User: My target is an S1 family peptidase from Corynebacterium, possibly just one domain of it.

Target sequence: MHPAVAGFDKHGNKVGITAAHCGGPGTPVASLDNTKAGRIGTVARIGYGDISVIKFNKDVQLTRNYGRVSINRLGGVIPATGQQICKTGISTGTSCGPMLAISGPMLVSHLCGSFGDSGAPVYTRGRLVGIVNGGLFNLPSCRTPLQGPLHAPTGGTAWSVIKADLDDNGGVGAGFRLP

Starting minibinder, 63 residues: VSFFDDWDFDFRARYGDNHLHDFRFRFIDGVFEMFDNGRLIYRFDVDDLRDDFDDWFDYLRRY

Folding the sequences together gives this model.
Amino acid sequence: MHPAVAGFDKHGNKVGITAAHCGGPGTPVASLDNTKAGRIGTVARIGYGDISVIKFNKDVQLTRNYGRVSINRLGGVIPATGQQICKTGISTGTSCGPMLAISGPMLVSHLCGSFGDSGAPVYTRGRLVGIVNGGLFNLPSCRTPLQGPLHAPTGGTAWSVIKADLDDNGGVGAGFRLP
Amino acid sequence: VSFFDDWDFDFRARYGDNHLHDFRFRFIDGVFEMFDNGRLIYRFDVDDLRDDFDDWFDYLRRY
Repeated sequence: MHPAVAGFDKHGNKVGITAAHCGGPGTPVASLDNTKAGRIGTVARIGYGDISVIKFNKDVQLTRNYGRVSINRLGGVIPATGQQICKTGISTGTSCGPMLAISGPMLVSHLCGSFGDSGAPVYTRGRLVGIVNGGLFNLPSCRTPLQGPLHAPTGGTAWSVIKADLDDNGGVGAGFRLP
Repeated sequence: VSFFDDWDFDFRARYGDNHLHDFRFRFIDGVFEMFDNGRLIYRFDVDDLRDDFDDWFDYLRRY
């Protein structure tokens, strides 16, 4: 499974938010950390801004922790151009860089990102501001910030867009809150 | 700020070589540029792709 932002919805479901290329509604989801657990959830729908909404099984344990970082707040701030933001991805770990711009639903940044990082949280000071989708322009992906700055900017979905989509839909994920 | 609005800013960070790098990121008149300690290291004209660039997510190399 790609990284996912986890929480509860207003219906009492356990919910994950990740990137859309995880598959359409009904697609089974498995844990990368515990492959013997089998299916841990199912894609409930594809949302606006290229996201997937996952409904987790009732026995899945949710966390606010992403590596060594805790996310304790959801949105409410749009990061300014040049502001430092961070992400925590499976492939590249935690790295930080400047927010470049928001264009429509897309948050564009100079965060280091690579294959396997889709769905990773993008945050500032413990506040979620988006999720990772992929790399922009004709530049290589970034395995580690130690490569230097010549890597693809990272595109992602702004959290304000995700929240609006979840609440407007009213189904799985509506009223999303942290665990 | 939209990615299609002009912007230009410095961003200072220390890399694993333990040296402080003074980066500059700019987007002026559709041209994206990156500088490392005053040296231009990347230039890309986003406007050259504008006709095919209807959905930013279609241009992403998916991670």

What is the site like?

Expert: The binder's strands cover a largely hydrophobic target surface around L100, F137 and P149, while its tail lies along target residues 113–118 and 133–135. All structures here, and all gains and losses in binding, are computational estimates rather than measurements. Each round makes replacements in the template, meaning the best binder so far.

User: Which direction does binding move with F57H+R61T?

Expert: Downward, in the prediction. Binder loop residue F57 touches target G49, D50, P105, M106, N133 and T157, whereas histidine keeps only D50, adding a hydrogen bond to it. In the tail, T61 retains arginine's contacts with target F115 and G135 but loses the hydrogen bond to the L139 backbone. Either loss could contribute.

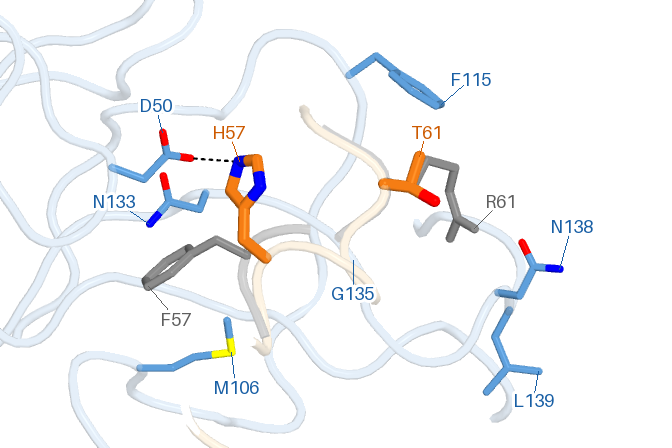
F57H+R61T near target D50, M106 and L139, with old side chains gray, new ones orange and target residues blue. Throughout, dashed lines are the polar contacts of just the one model drawn; the text follows the consensus of the predictions, so the two can differ.

User: True or false: relative to the template, R61K+Y63L would favor binding.

Expert: False; it is predicted to disfavor binding strongly. The variant cannot be placed reliably, so its contacts are unknown. The binder's terminal Y63 nestles among target F115, S118, G134 and G135 and hydrogen-bonds to the G113 backbone. Leucine lacks its ring and hydroxyl, and lysine may not reproduce R61's bond to target L139.

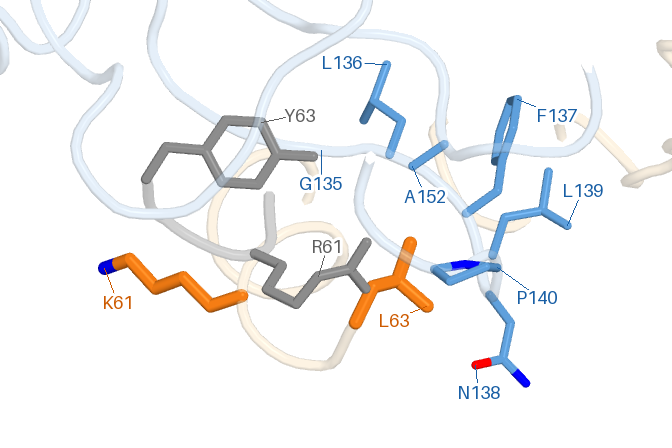
R61K+Y63L laid onto the template's pose, near target G135 and L139.

User: I'm deciding whether to order I41E+Y63R. Does it bind better or worse than the template?

Expert: Much worse, by prediction, with no dependable binding position. Binder I41, on the fourth strand, rests against target P149, a nonpolar partner ill suited to glutamate. Arginine at 63 also puts a flexible, charged chain where a flat ring fits.

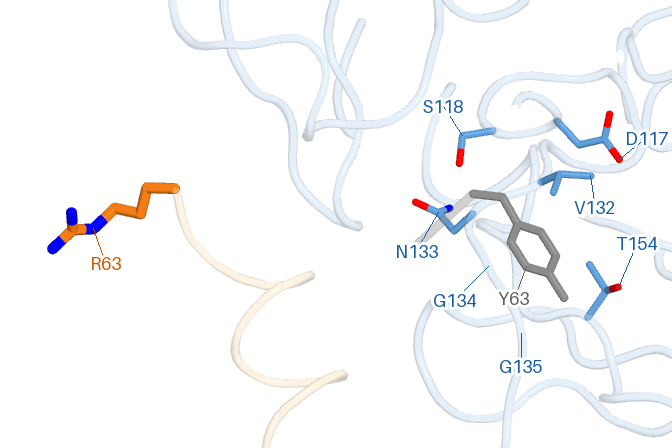
Y63R laid onto the template's pose, near target D117, S118 and N133.

User: What happens to binding with Y15I+Y63H?

Expert: It is expected to fall sharply, and the binder's placement is uncertain. The replacements remove the binder's Y15 loop ring from target P145, G148 and P149 and shorten the ring at 63. Histidine is aromatic, but may not span the space that tyrosine fills.

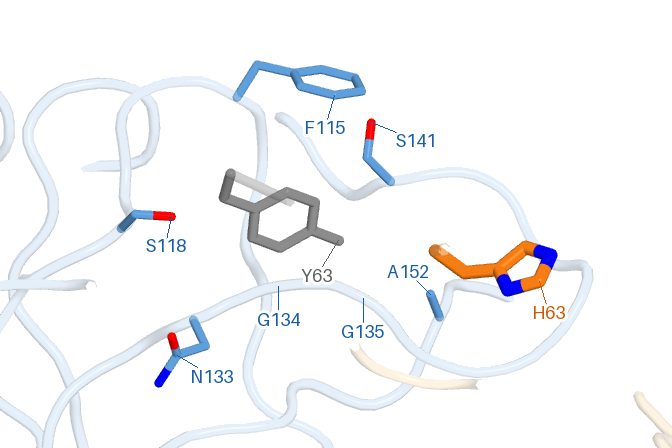
Y63H laid onto the template's pose, near target F115, S118 and G134.

User: Is S2K+Y63K likely to be harmful to binding?

Expert: Yes, it is predicted to be harmful. Binder S2 only grazes target A101 and I102, and K2 finds no lasting partner. K63 replaces tyrosine's extensive network with a hydrogen bond to the target G135 backbone, which seems the larger sacrifice. The binder also shifts, bringing its F4 against target M106 and L136.

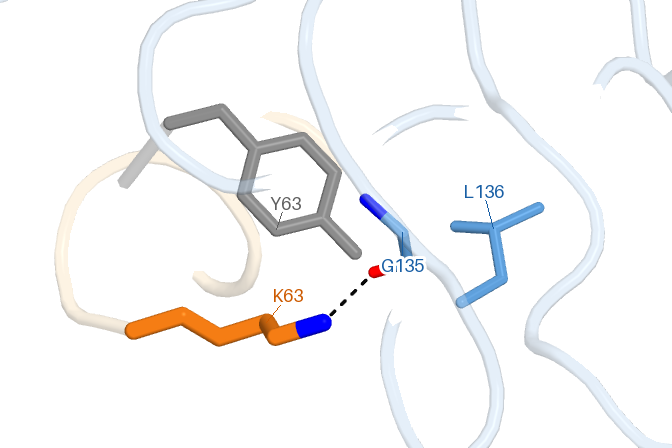
Y63K near target G135 and L136, with the old binder laid onto the new pose.

User: Should Y15D+F57P be considered a gain-of-binding variant?

Expert: No, it loses predicted binding. Binder D15 gives up tyrosine's hold on target P145, G148 and P149, and P57 keeps only M106 from phenylalanine's surroundings. Both changes remove broad rings, so reduced packing is a plausible cause.

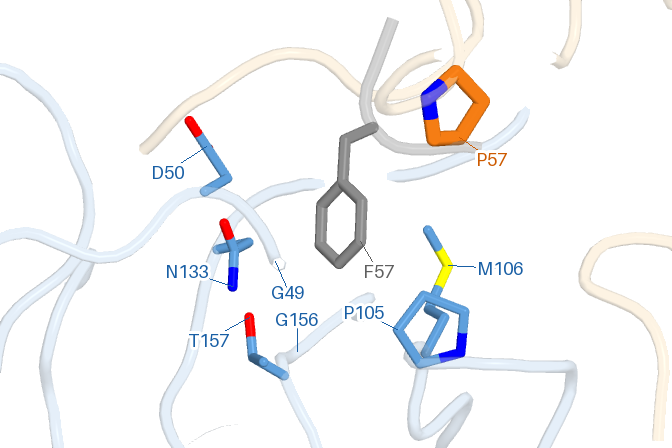
F57P near target P105, M106 and N133.

User: Which way does binding move with F25N+Y63E?

Expert: Steeply downward in the model, which settles on no trustworthy arrangement. Binder F25, on the second strand, covers target P98, L100 and H110, and small, polar asparagine probably covers them poorly. Glutamate at 63 would meanwhile put a negative charge in place of the enclosed ring.

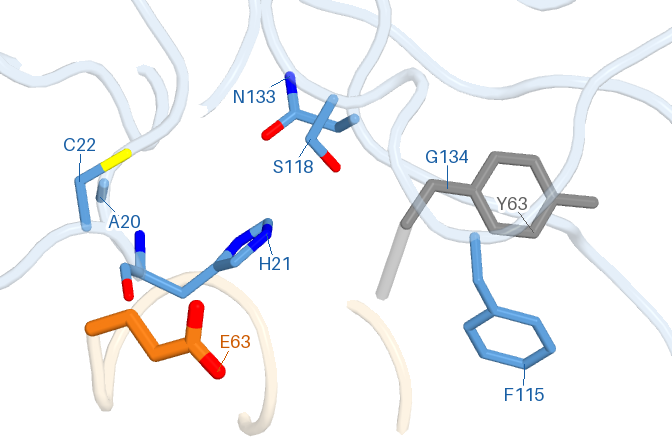
Y63E laid onto the template's pose, near target H21, F115 and S118.

User: True or false: W7S+R61P would favor binding.

Expert: False; predicted binding is far weaker, and no credible complex emerges. Serine removes the bulk that binder W7, on the first strand, lays against target T81 and L100. Proline removes R61's long side chain and constrains a backbone that hydrogen-bonds with target G135. Either could unsettle the interface.

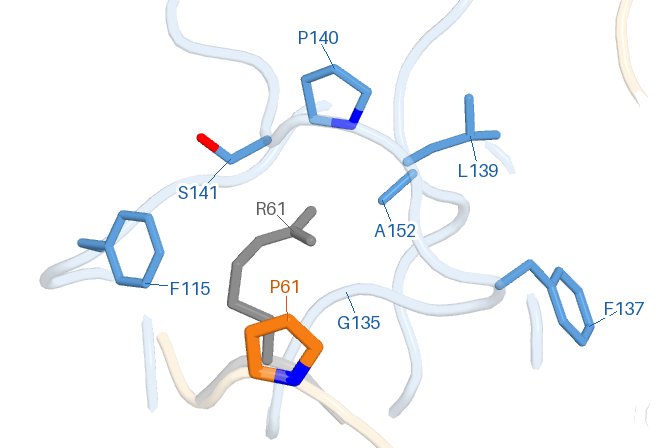
R61P near target F115, G135 and L139.

User: If I order F9V+Y15R, should I expect better or worse binding?

Expert: Much better, according to the prediction. On the binder's first strand, V9 keeps target T81 and L100 while releasing G82 and P98. R15 keeps target G148 and P149 but releases P145. Elsewhere, binder W7 and F27 gain target F137 and the D5 backbone bonds to target S103, while binder V1 and F3 lose contacts. Valine suits strands and may let the sheet settle differently, though neither replacement is tested alone. F9V+Y15R becomes the template.

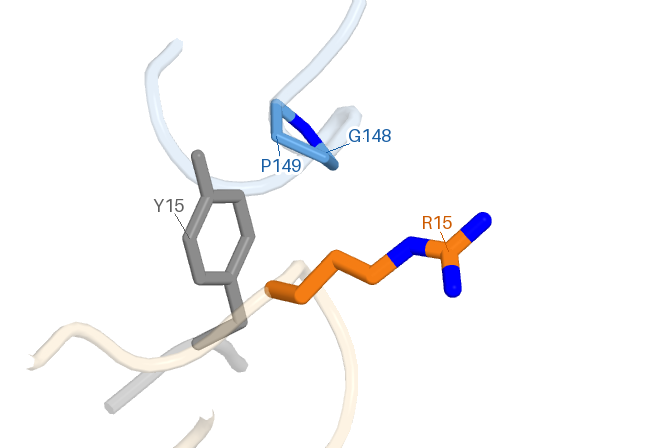
Y15R near target G148 and P149, with the old binder laid onto the new pose.

User: What does F3L+W7S do to binding?

Expert: It likely lowers it greatly. Binder position 3 makes only glancing contact with either side chain. W7, however, now lies against target L100, A101 and F137, and serine trades all that for a hydrogen bond to the L100 backbone. The lost hydrophobic cover is the likelier explanation.

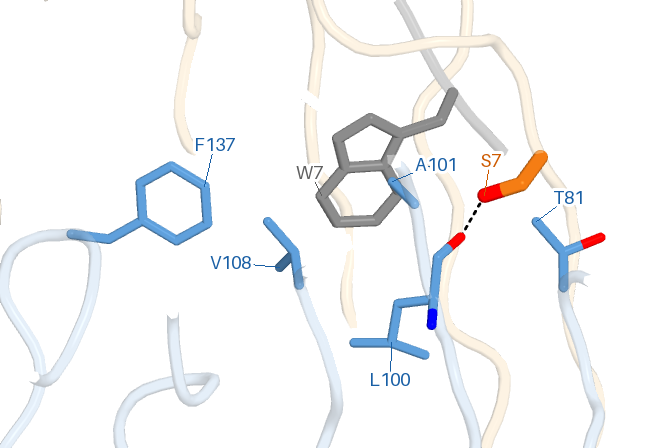
W7S near target L100, A101 and F137.

User: Is W7S+F53E likely to hurt binding?

Expert: Yes, the predicted loss is large. Binder S7 makes the same trade at target L100, while loop position 53 has no persistent target contact before or after. The recurring loss points toward W7, although glutamate could also affect the binder's own fold.

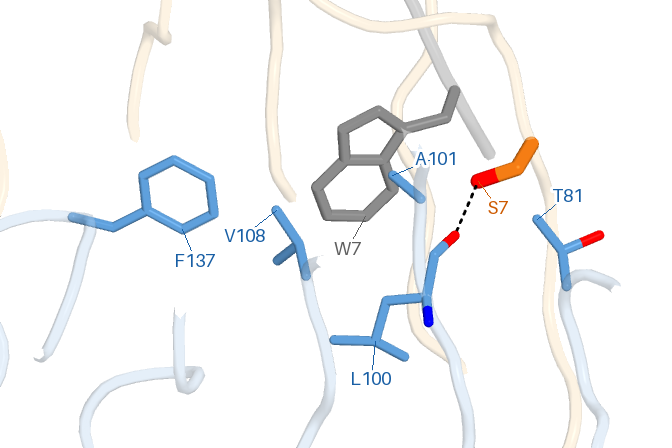
W7S near target T81, L100 and F137.

User: Does R15Y+F44Q count as a gain-of-binding variant?

Expert: Yes, it gains predicted binding. Like arginine, the restored binder Y15 touches target G148 and P149, but it also meets H110, hydrogen-bonds to it and forms a backbone bond with G148. On the fourth strand, binder Q44 keeps phenylalanine's contact with target F137 and releases N138. Tyrosine's combination of ring and hydroxyl may explain the gain, but Q44's share is unknown. Both replacements enter the template, which retains V9.

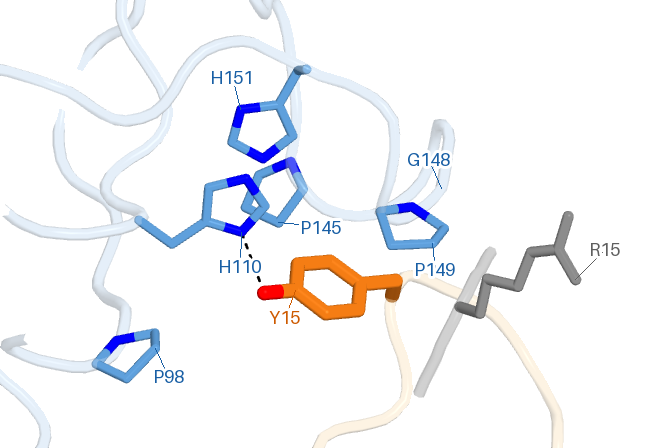
R15Y near target H110, G148 and P149.

User: In which direction does Y15M+F25Y take binding?

Expert: Far downward, as modelled. Binder M15 touches only target P149, losing the bonds to H110 and G148. Binder Y25 keeps target L100 and H110, adds P153 and makes its own hydrogen bond to H110. That bond apparently cannot substitute for Y15's contacts, or the added hydroxyl carries a cost itself.

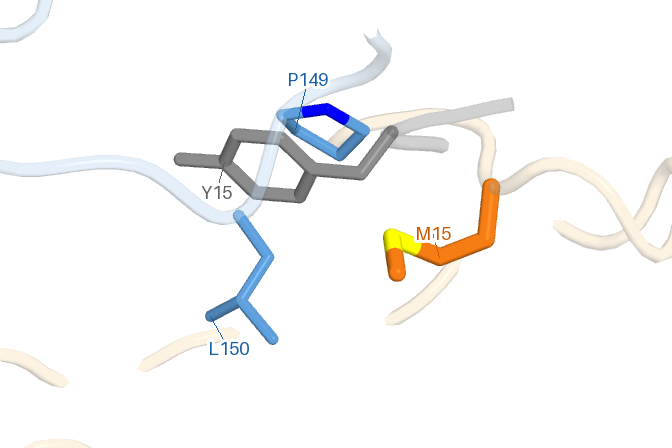
Y15M near target P149 and L150, with the old binder laid onto the new pose.

User: True or false: F11Y+Y42F would favor binding.

Expert: False; it is expected to weaken binding. On the first strand, binder Y11 keeps target P98 and adds G97 and a hydrogen bond to Q84. On the fourth, F42 keeps target L139 and gains L150, but lacks tyrosine's bond to the N138 backbone. Binder Y15 also loses target H110, so the new contacts may displace more useful ones.

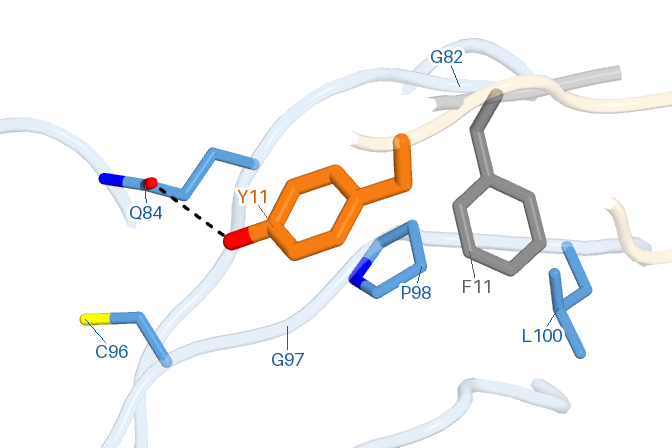
F11Y near target Q84, G97 and P98.

User: Would an order of Y15L+Y42F get me a better or worse binder?

Expert: A much worse one, the prediction says. Binder L15 lies against target Q147 and G148, losing H110, P149 and tyrosine's hydrogen bonds. Binder F42 again gives up the bond to target N138. The drop exceeds the previous round's, which suggests that leucine is costly here.

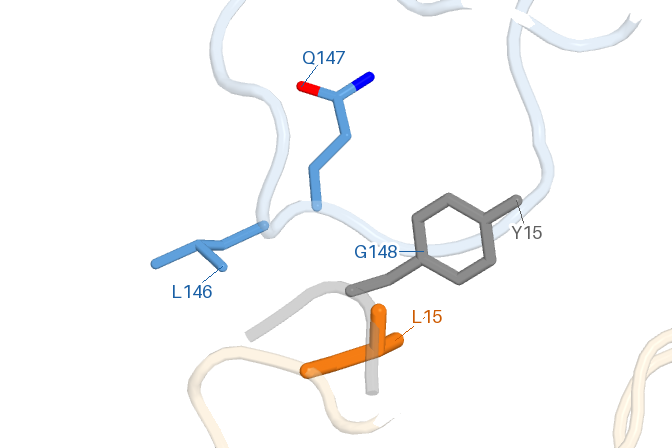
Y15L near target L146, Q147 and G148, with the old binder laid onto the new pose.

User: What happens to binding with F11Y+F53E?

Expert: It likely goes down. Binder Y11 again adds target Q84 and G97, and position 53 still has no steady target partner. Binder Y15 loses its packing against target H110 and its backbone bond with G148. Both F11Y variants disturb Y15, hinting at a shared cause, although neither isolates it.

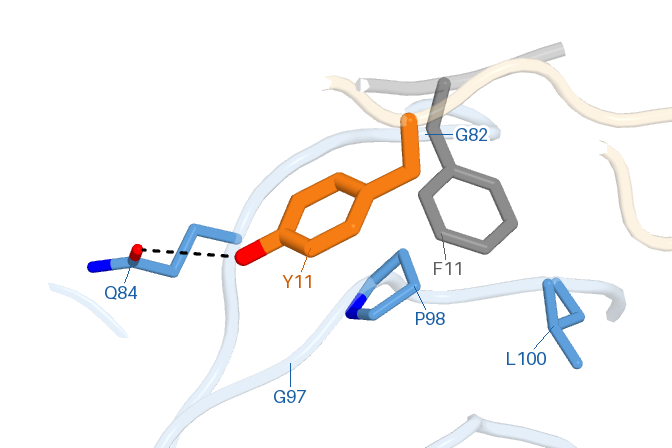
F11Y near target Q84, G97 and P98.

User: Which design comes out best overall?

Expert: The template from the R15Y+F44Q round. With position 15 back to tyrosine, it differs from the start only by F9V+F44Q. Its predicted binding is far better than the start's, and its interface is modelled with confidence.

Final sequence: VSFFDDWDVDFRARYGDNHLHDFRFRFIDGVFEMFDNGRLIYRQDVDDLRDDFDDWFDYLRRY

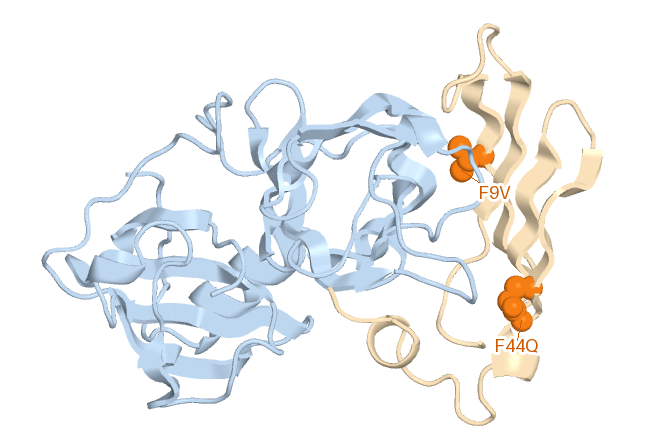
The whole final complex, with the target pale blue, the binder pale orange and the F9V+F44Q side chains as orange spheres.

User: What does this target want from a binder?

Expert: The predictions favor a largely hydrophobic sheet and a closely fitted tail, though paired replacements leave individual contributions uncertain. On the binder's sheet, they favor bulky W7 against target L100 and A101, compact V9 beside it, phenylalanines at 11 and 25, nonpolar I41 at target P149, and Y42 bonding to the N138 backbone. Position 44 accommodates glutamine beside target F137. In the binder's loop, Y15 offers a ring and hydrogen bonds to target H110 and G148, although arginine also appears in an improved design.

Toward the tail, they favor binder F57 against target P105 and M106, R61 reaching the L139 backbone, and Y63 enclosed between target F115 and G134. Every variant replacing one of these fares worse.

They argue against serine at binder position 7, aliphatic or acidic residues at 15, and giving up broad packing for a lone hydrogen bond. Added hydroxyls at 11 and 25 make new bonds, yet appear only in designs predicted to bind more weakly.